# Mutating a minibinder against a DUF2505 family protein

The target was a DUF2505 family protein from *Nostoc* sp.

Target sequence: MVRFTTTHEITCDQDTFWNKFFNEDWNTQVYKEGLGYTEFTILEQQTESNADISRKVRMIPNIDLPGPVAKIFGTNLTFLEEGKFVKETQVWDSKKIPSTFADKIRWEETIRIESLENNKIRRIIETTLEAKIFGVGGLIESSFEKYIRQEADQSAFTYNKLLLSM

Starting minibinder: MEEYIKKLKELAKELKIFKKWTDEDLKEFKDYFEDKGGDPEFFKEFYDAFKEFKKSGNPEAVLKFKELLEELDREIDKLLQ

Folding the sequences together gives this model.
Amino acid sequence: MVRFTTTHEITCDQDTFWNKFFNEDWNTQVYKEGLGYTEFTILEQQTESNADISRKVRMIPNIDLPGPVAKIFGTNLTFLEEGKFVKETQVWDSKKIPSTFADKIRWEETIRIESLENNKIRRIIETTLEAKIFGVGGLIESSFEKYIRQEADQSAFTYNKLLLSM
Amino acid sequence: MEEYIKKLKELAKELKIFKKWTDEDLKEFKDYFEDKGGDPEFFKEFYDAFKEFKKSGNPEAVLKFKELLEELDREIDKLLQ
């Protein structure tokens, strides 16, 4: 099991960040245009009466795994993301369920925001990743951590790029 | 006897995914292992067991490869803390 945190500065306020985070057109620009995802499809998104938001997404990321890891997962790896935003705490909690080895892979994320001066926020993503695949769990966890860190860097860059162009 | 054979068949099924690994894949895995500070002599032992497992399917090769997979996983966990 690995647990790590990424932090990035984004030039917007907190309300703007969450508004974009749940906006379908914005997600298409970030994930498909910016990150090169083959698919990012919002299957469900529901806002509750207390302003909590639940979402399910089918995703096919542009993931570049080392050959031995890629061969473990095969050629058709997809993910189902299920998450909930709690308005009172302003925290997004999610899990990503792979199309294969779903009973062996735990991938959970928490996103929270700290407001900064000068129309900036700090996006804080905490990730827990566990792969219970016989004999190679550590290799898989390390490979996915590297990918997740690179994706977080690129997503923050894409957010800032798109926000500047507004 | 029947139970032992069933357990070996289940183990061989779990290990089937590794039969797709090539020498190129093992070189990448070796580079990863050494980049994390892993002992090259250990990886050589693992590589030899993998080659025998891939070439053969006999119970001895399967059990040896399983043993070294488990040891490799423990070594990687130590290196990653």

All structures and effects on binding described here are a model's predictions, not measurements.

## Round 1: Glu28→Ile + Tyr32→Trp

In this variant, the binder's predicted hold on the target was stronger, and it became the parent, the design on which further mutations were made. Both positions lay in binder helix 2. Ile28 still rested on target Pro68 but gave up glutamate's hydrogen bond to the target Gly67 backbone. Trp32 lost tyrosine's hydrogen bond to target Ser142, yet covered target Gly138 as well as Leu139 and Ser142.

Elsewhere, binder Trp21 and Phe29 gained target Val136, while binder Asp73 lost its hydrogen bonds to the target backbone at Gly137 and Gly138. Added nonpolar packing may have outweighed the lost bonds, though neither mutation could be credited alone.

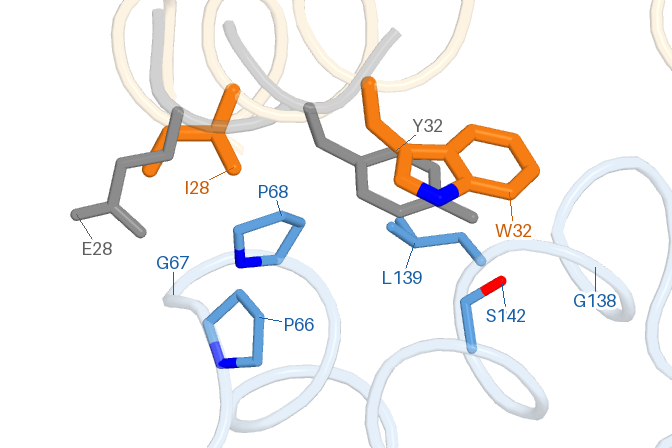
Binder Glu28→Ile + Tyr32→Trp near target Pro68, Gly138, Leu139 and Ser142, with old side chains gray, new ones orange and target residues blue. Throughout, dashed lines are the polar contacts of just the one model drawn; only those that persist from model to model count as bonds in the text.

## Round 2: Ile28→Leu + Leu69→Met

This pair sharply weakened predicted affinity, and the parent was kept. Ile28 had lain against target Pro68, and Leu69, in binder helix 4, against target Phe134 and Gly135. Although both replacements were conservative and hydrophobic, the variant could not be placed reliably, leaving no contacts to explain the loss.

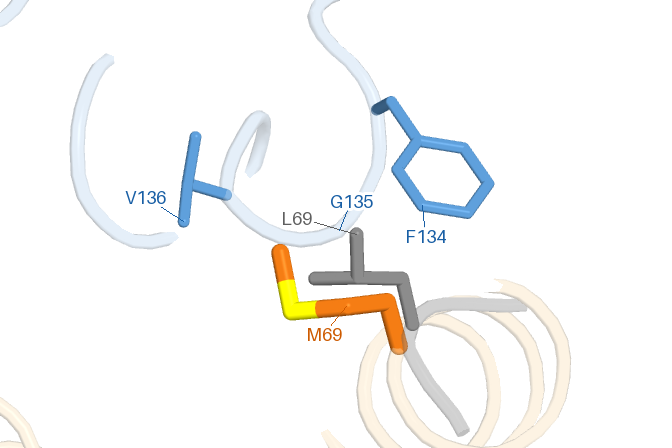
Binder Leu69→Met beside target Phe134, Gly135 and Val136.

## Round 3: Phe18→Leu + Leu69→Asn + Leu72→Val

Predicted affinity fell relative to the parent, and the mutations were discarded. In binder helix 1, Phe18 had packed against target Val136, whereas Leu18 met target Phe134 instead. Polar Asn69 kept target Phe134 but lost Gly135, which the shorter binder Val72 now only grazed. Together, the changes seemed to loosen the fit around this largely nonpolar stretch.

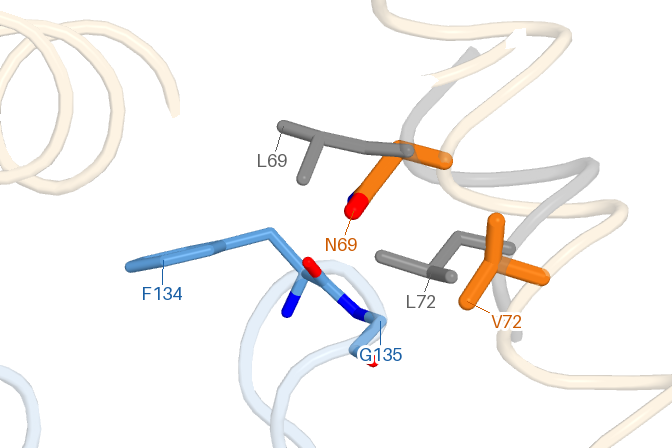
Binder Leu69→Asn + Leu72→Val beside target Phe134 and Gly135.

## Round 4: Phe18→Leu + Leu69→Val

Next to the parent, this variant was predicted to bind worse and was set aside. Leu18 merely brushed target Phe134 and Val136, and both Val69 and binder Leu72 lost target Gly135. Binder Glu10 also came near the like-charged target Asp103. The smaller side chains probably left the interface underfilled.

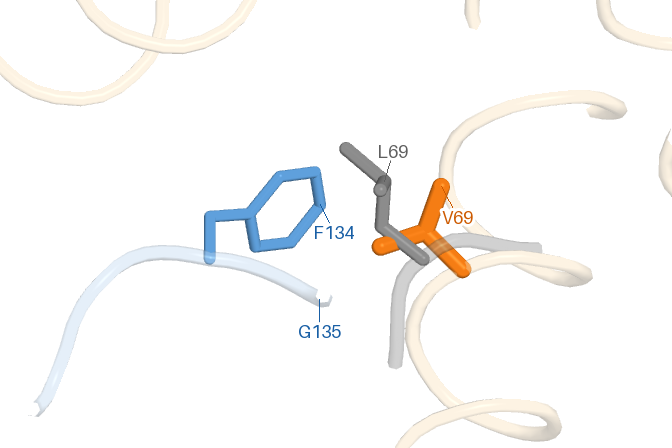
Binder Leu69→Val beside target Phe134 and Gly135.

## Round 5: Trp32→Pro + Lys36→Leu + Asp73→His

Predicted binding worsened greatly, so the parent stood. No dependable complex emerged. In the parent, Trp32 had covered target Gly138, Leu139 and Ser142, Lys36 had skimmed Ser142, and Asp73, in helix 4, had hydrogen-bonded to the target Gly135 backbone. Proline removed a broad ring and tends to break helices, making it a plausible but unproven culprit.

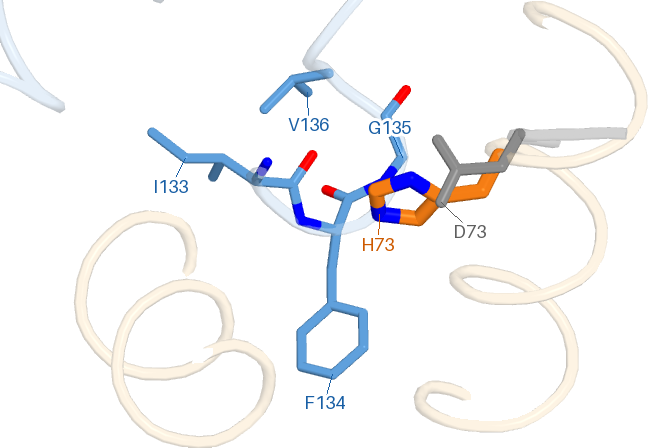
Binder Asp73→His, laid onto the parent's pose, beside target Ile133 to Val136.

## Round 6: Thr22→Asp

Upon this mutation, the complex was predicted to form more readily, and the variant became the parent. Thr22, in the loop after binder helix 1, had hardly reached target Lys71. Aspartate formed a salt bridge with it. The charge pairing apparently outweighed the loss of packing between binder Ile17 and target Phe101, and between binder Leu69 and target Gly135.

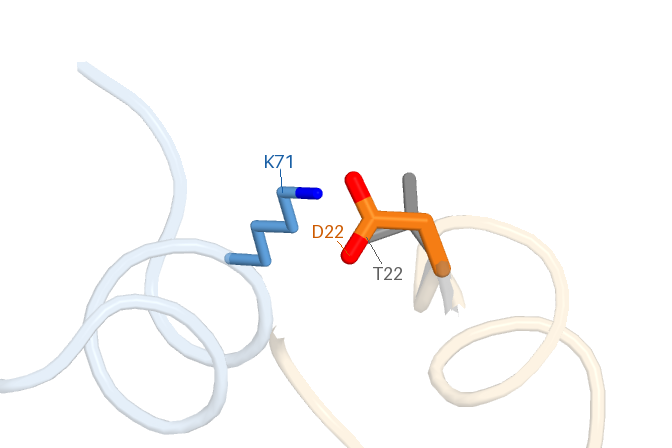
Binder Thr22→Asp beside target Lys71.

## Round 7: Lys78→Arg

The binder's predicted hold on the target was essentially unchanged, and lysine was retained. Neither side chain at this helix 4 position made lasting contact with the target, so exchanging one positive charge for another presumably mattered little.

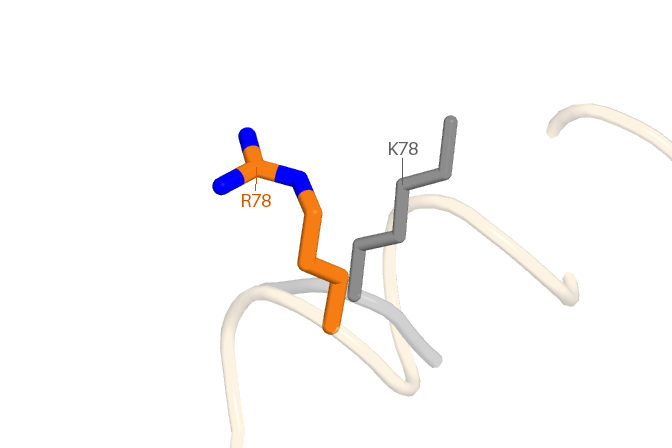
Binder Lys78→Arg, with no target residue close enough to draw.

## Round 8: Glu14→Gln + Asp25→His + Asp73→Ala

These mutations severely weakened predicted affinity and were dropped. The variant had no trustworthy placement on the target. Glu14, in helix 1, had only grazed target Phe134. However, Asp25, in helix 2, had packed against target Pro68 and formed a salt bridge with target Lys71, while Asp73 had hydrogen-bonded to the target Gly135 backbone. Losing either aspartate could have been costly.

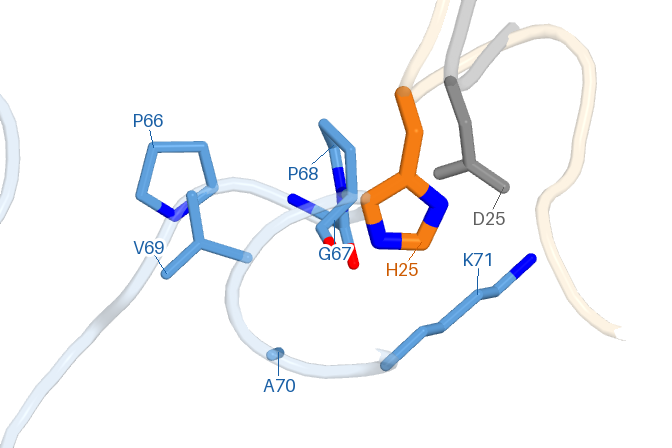
Binder Asp25→His, laid onto the parent's pose, beside target Pro66 to Lys71.

## Round 9: Leu80→Ile

Predicted affinity stayed about level, and the parent remained. Leu80, at the end of binder helix 4, had just brushed target Gly138, and isoleucine made no persistent contact. There was apparently little hydrophobic packing here to lose.

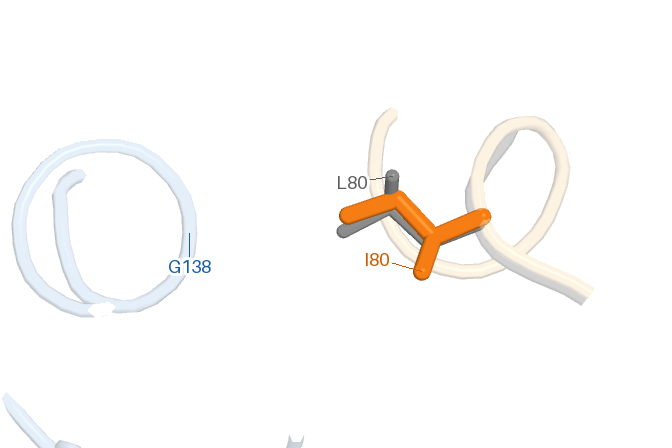
Binder Leu80→Ile near target Gly138.

## Round 10: Leu72→Ile

This variant was predicted to bind better than the parent and replaced it. Like leucine, binder Ile72 packed against target Gly135, but its helix 4 neighbors Leu69 and Asp73 now did so too. Glycine has no side chain and allows close approach, so the altered branching may have seated the helix more snugly.

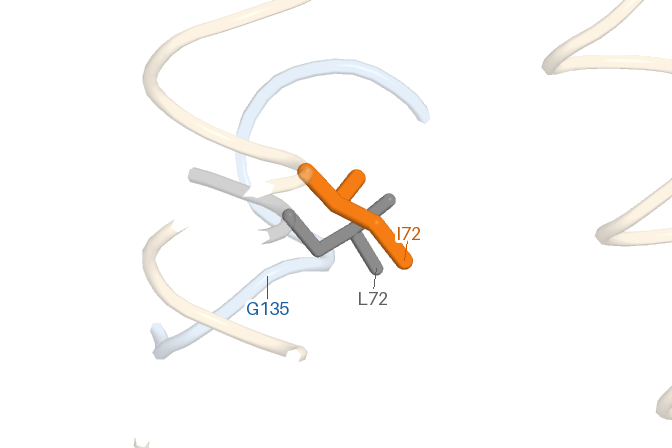
Binder Leu72→Ile beside target Gly135.

## Round 11: Leu69→Ala

Modelled binding worsened, and the parent was kept. Alanine still touched target Phe134 but could not reach Gly135. Binder Leu15 gained target Phe134, while binder Trp21 lost target Ile72. With the mutation tested alone, leucine was favored over alanine in this setting, perhaps because its shape fitted the space better.

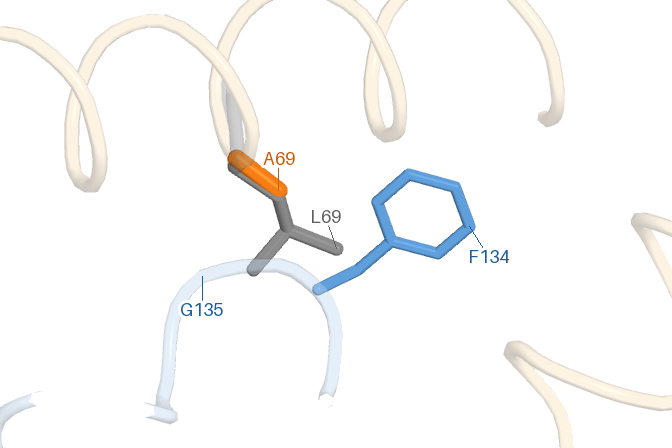
Binder Leu69→Ala beside target Phe134 and Gly135.

## Round 12: Asp25→Tyr + Lys36→His

The complex was predicted to form far less readily, and the pair was rejected. No credible binding geometry was found. Lys36 had been marginal to target Ser142, whereas Asp25 had sat against target Pro68 and Lys71. As in round 8, a bulkier ring replaced the salt-bridging carboxylate, which suggested, without proving, that Asp25 mattered.

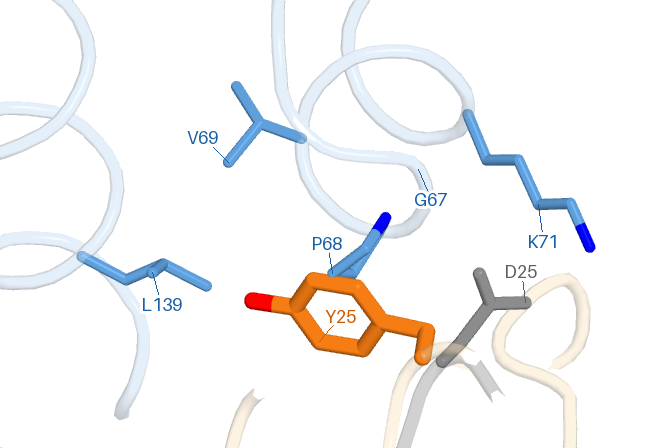
Binder Asp25→Tyr, laid onto the parent's pose, near target Pro68, Lys71 and Leu139.

## Round 13: Lys20→Glu + Leu69→Phe

The binder's predicted hold was weaker, so neither mutation was kept. Glu20, in helix 1, preserved lysine's backbone hydrogen bond to target Lys71. Phe69 added target Val136 to leucine's contacts with Phe134 and Gly135, but binder Ile72 lost target Gly135. The ring may have crowded its neighbor, although the contacts did not settle the cause.

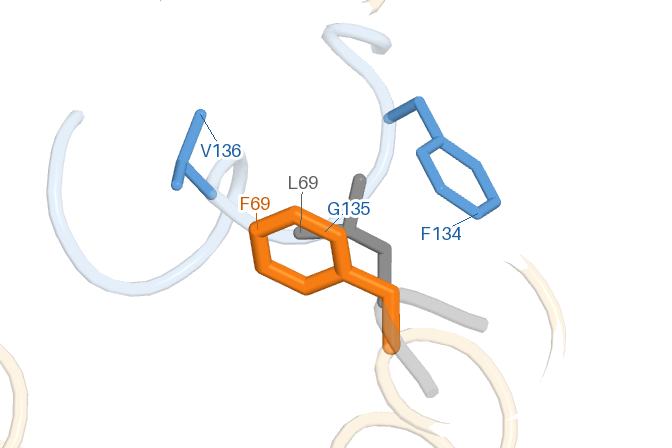
Binder Leu69→Phe beside target Phe134, Gly135 and Val136.

## Round 14: Trp21→Ile + Glu70→Val

This pair greatly weakened predicted affinity and was discarded. From its loop, Trp21 had hydrogen-bonded to the target Pro68 backbone and packed against target Pro68, Lys71, Ile72 and Val136. Isoleucine, smaller and without a side-chain donor, kept only the Pro68 packing. Val70, in helix 4, touched target Phe134 as glutamate had, so the missing indole was the likelier cause.

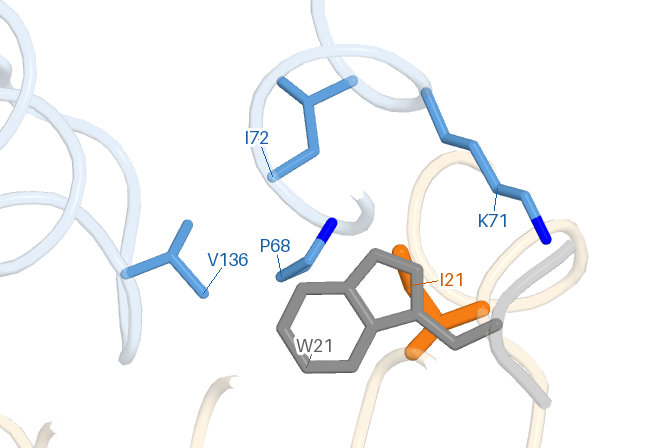
Binder Trp21→Ile among target Pro68, Lys71, Ile72 and Val136.

## Round 15: Lys20→Ile

Predicted affinity stayed roughly level, and the parent was retained. Ile20 traded the backbone hydrogen bond to target Lys71 for packing against that residue, and binder Leu15 gained target Phe134. The gains and the loss seemed to cancel.

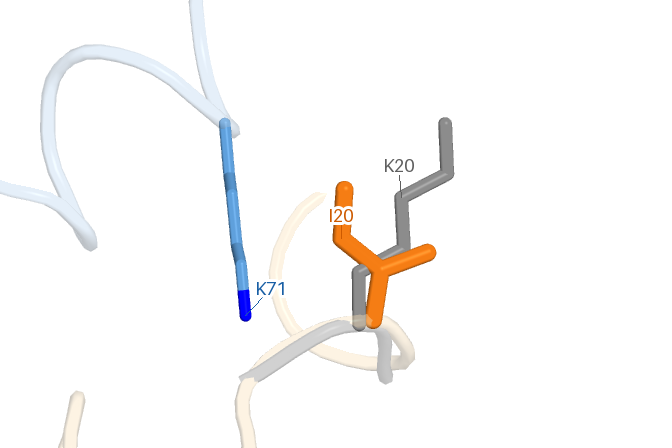
Binder Lys20→Ile beside target Lys71.

## Round 16: Phe18→Tyr + Leu69→Ala + Leu80→Lys

Next to the parent, this variant was predicted to bind better, and all three mutations were adopted. Phe18 had only packed against target Val136. Tyr18, with its added hydroxyl, hydrogen-bonded to the backbone of target Phe134 and Val136 and packed against both. Lys80, where leucine had made no lasting contact, formed a salt bridge with target Glu141 and a hydrogen bond to the target Met1 backbone.

Ala69 again lost target Gly135, and binder Trp21 again lost target Ile72. Since alanine alone had been unfavorable in the same parent, the gain probably came from Tyr18, Lys80 or both.

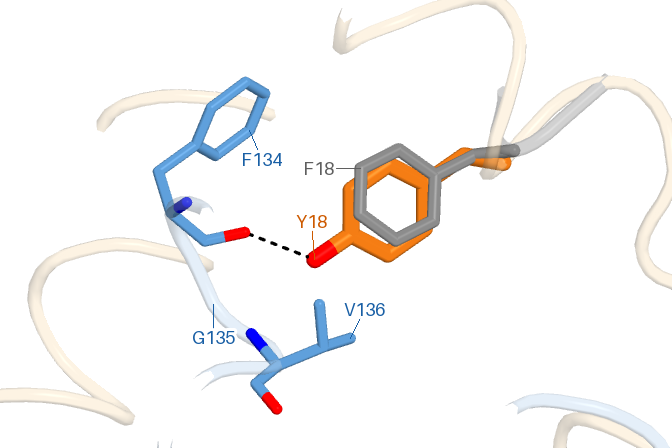
Binder Phe18→Tyr beside target Phe134, Gly135 and Val136.

## The resulting design

Round 16 gave the best design, with a confidently modelled interface and far better predicted binding than the start. It carried Phe18→Tyr + Thr22→Asp + Glu28→Ile + Tyr32→Trp + Leu69→Ala + Leu72→Ile + Leu80→Lys.

Final sequence: MEEYIKKLKELAKELKIYKKWDDEDLKIFKDWFEDKGGDPEFFKEFYDAFKEFKKSGNPEAVLKFKELAEEIDREIDKLKQ

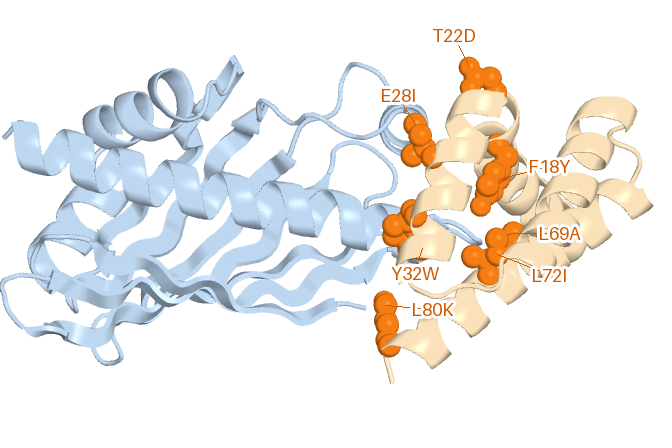
The final complex, with the target pale blue, the binder pale orange and side chains that differ from the start as orange spheres.

## What the target wants from a binder

Around target Phe134 to Val136, the predictions favored close nonpolar packing combined with hydrogen bonds to the backbone. Binder Leu11 and Leu15 flanked target Phe134, while binder Tyr18 and Asp73 supplied the bonds. Isoleucine was preferred to leucine at binder position 72. Leucine remained the best-supported choice at binder position 69, although the final design tolerated alanine.

Around target Pro68 and Lys71, they favored a large aromatic hydrogen-bond donor, binder Trp21, with nonpolar Ile28 and acidic side chains at binder positions 22 and 25. Target Leu139 was covered by the rings of binder Phe29 and Trp32, and target Glu141 offered a partner for a positive charge at binder position 80.

The predictions disfavored variants that shrank binder Trp21, put leucine at position 18 or proline at 32, or replaced Asp25 or Asp73, though each of those changes came with other mutations. Conservative swaps at the binder's peripheral positions 78 and 80 made little predicted difference.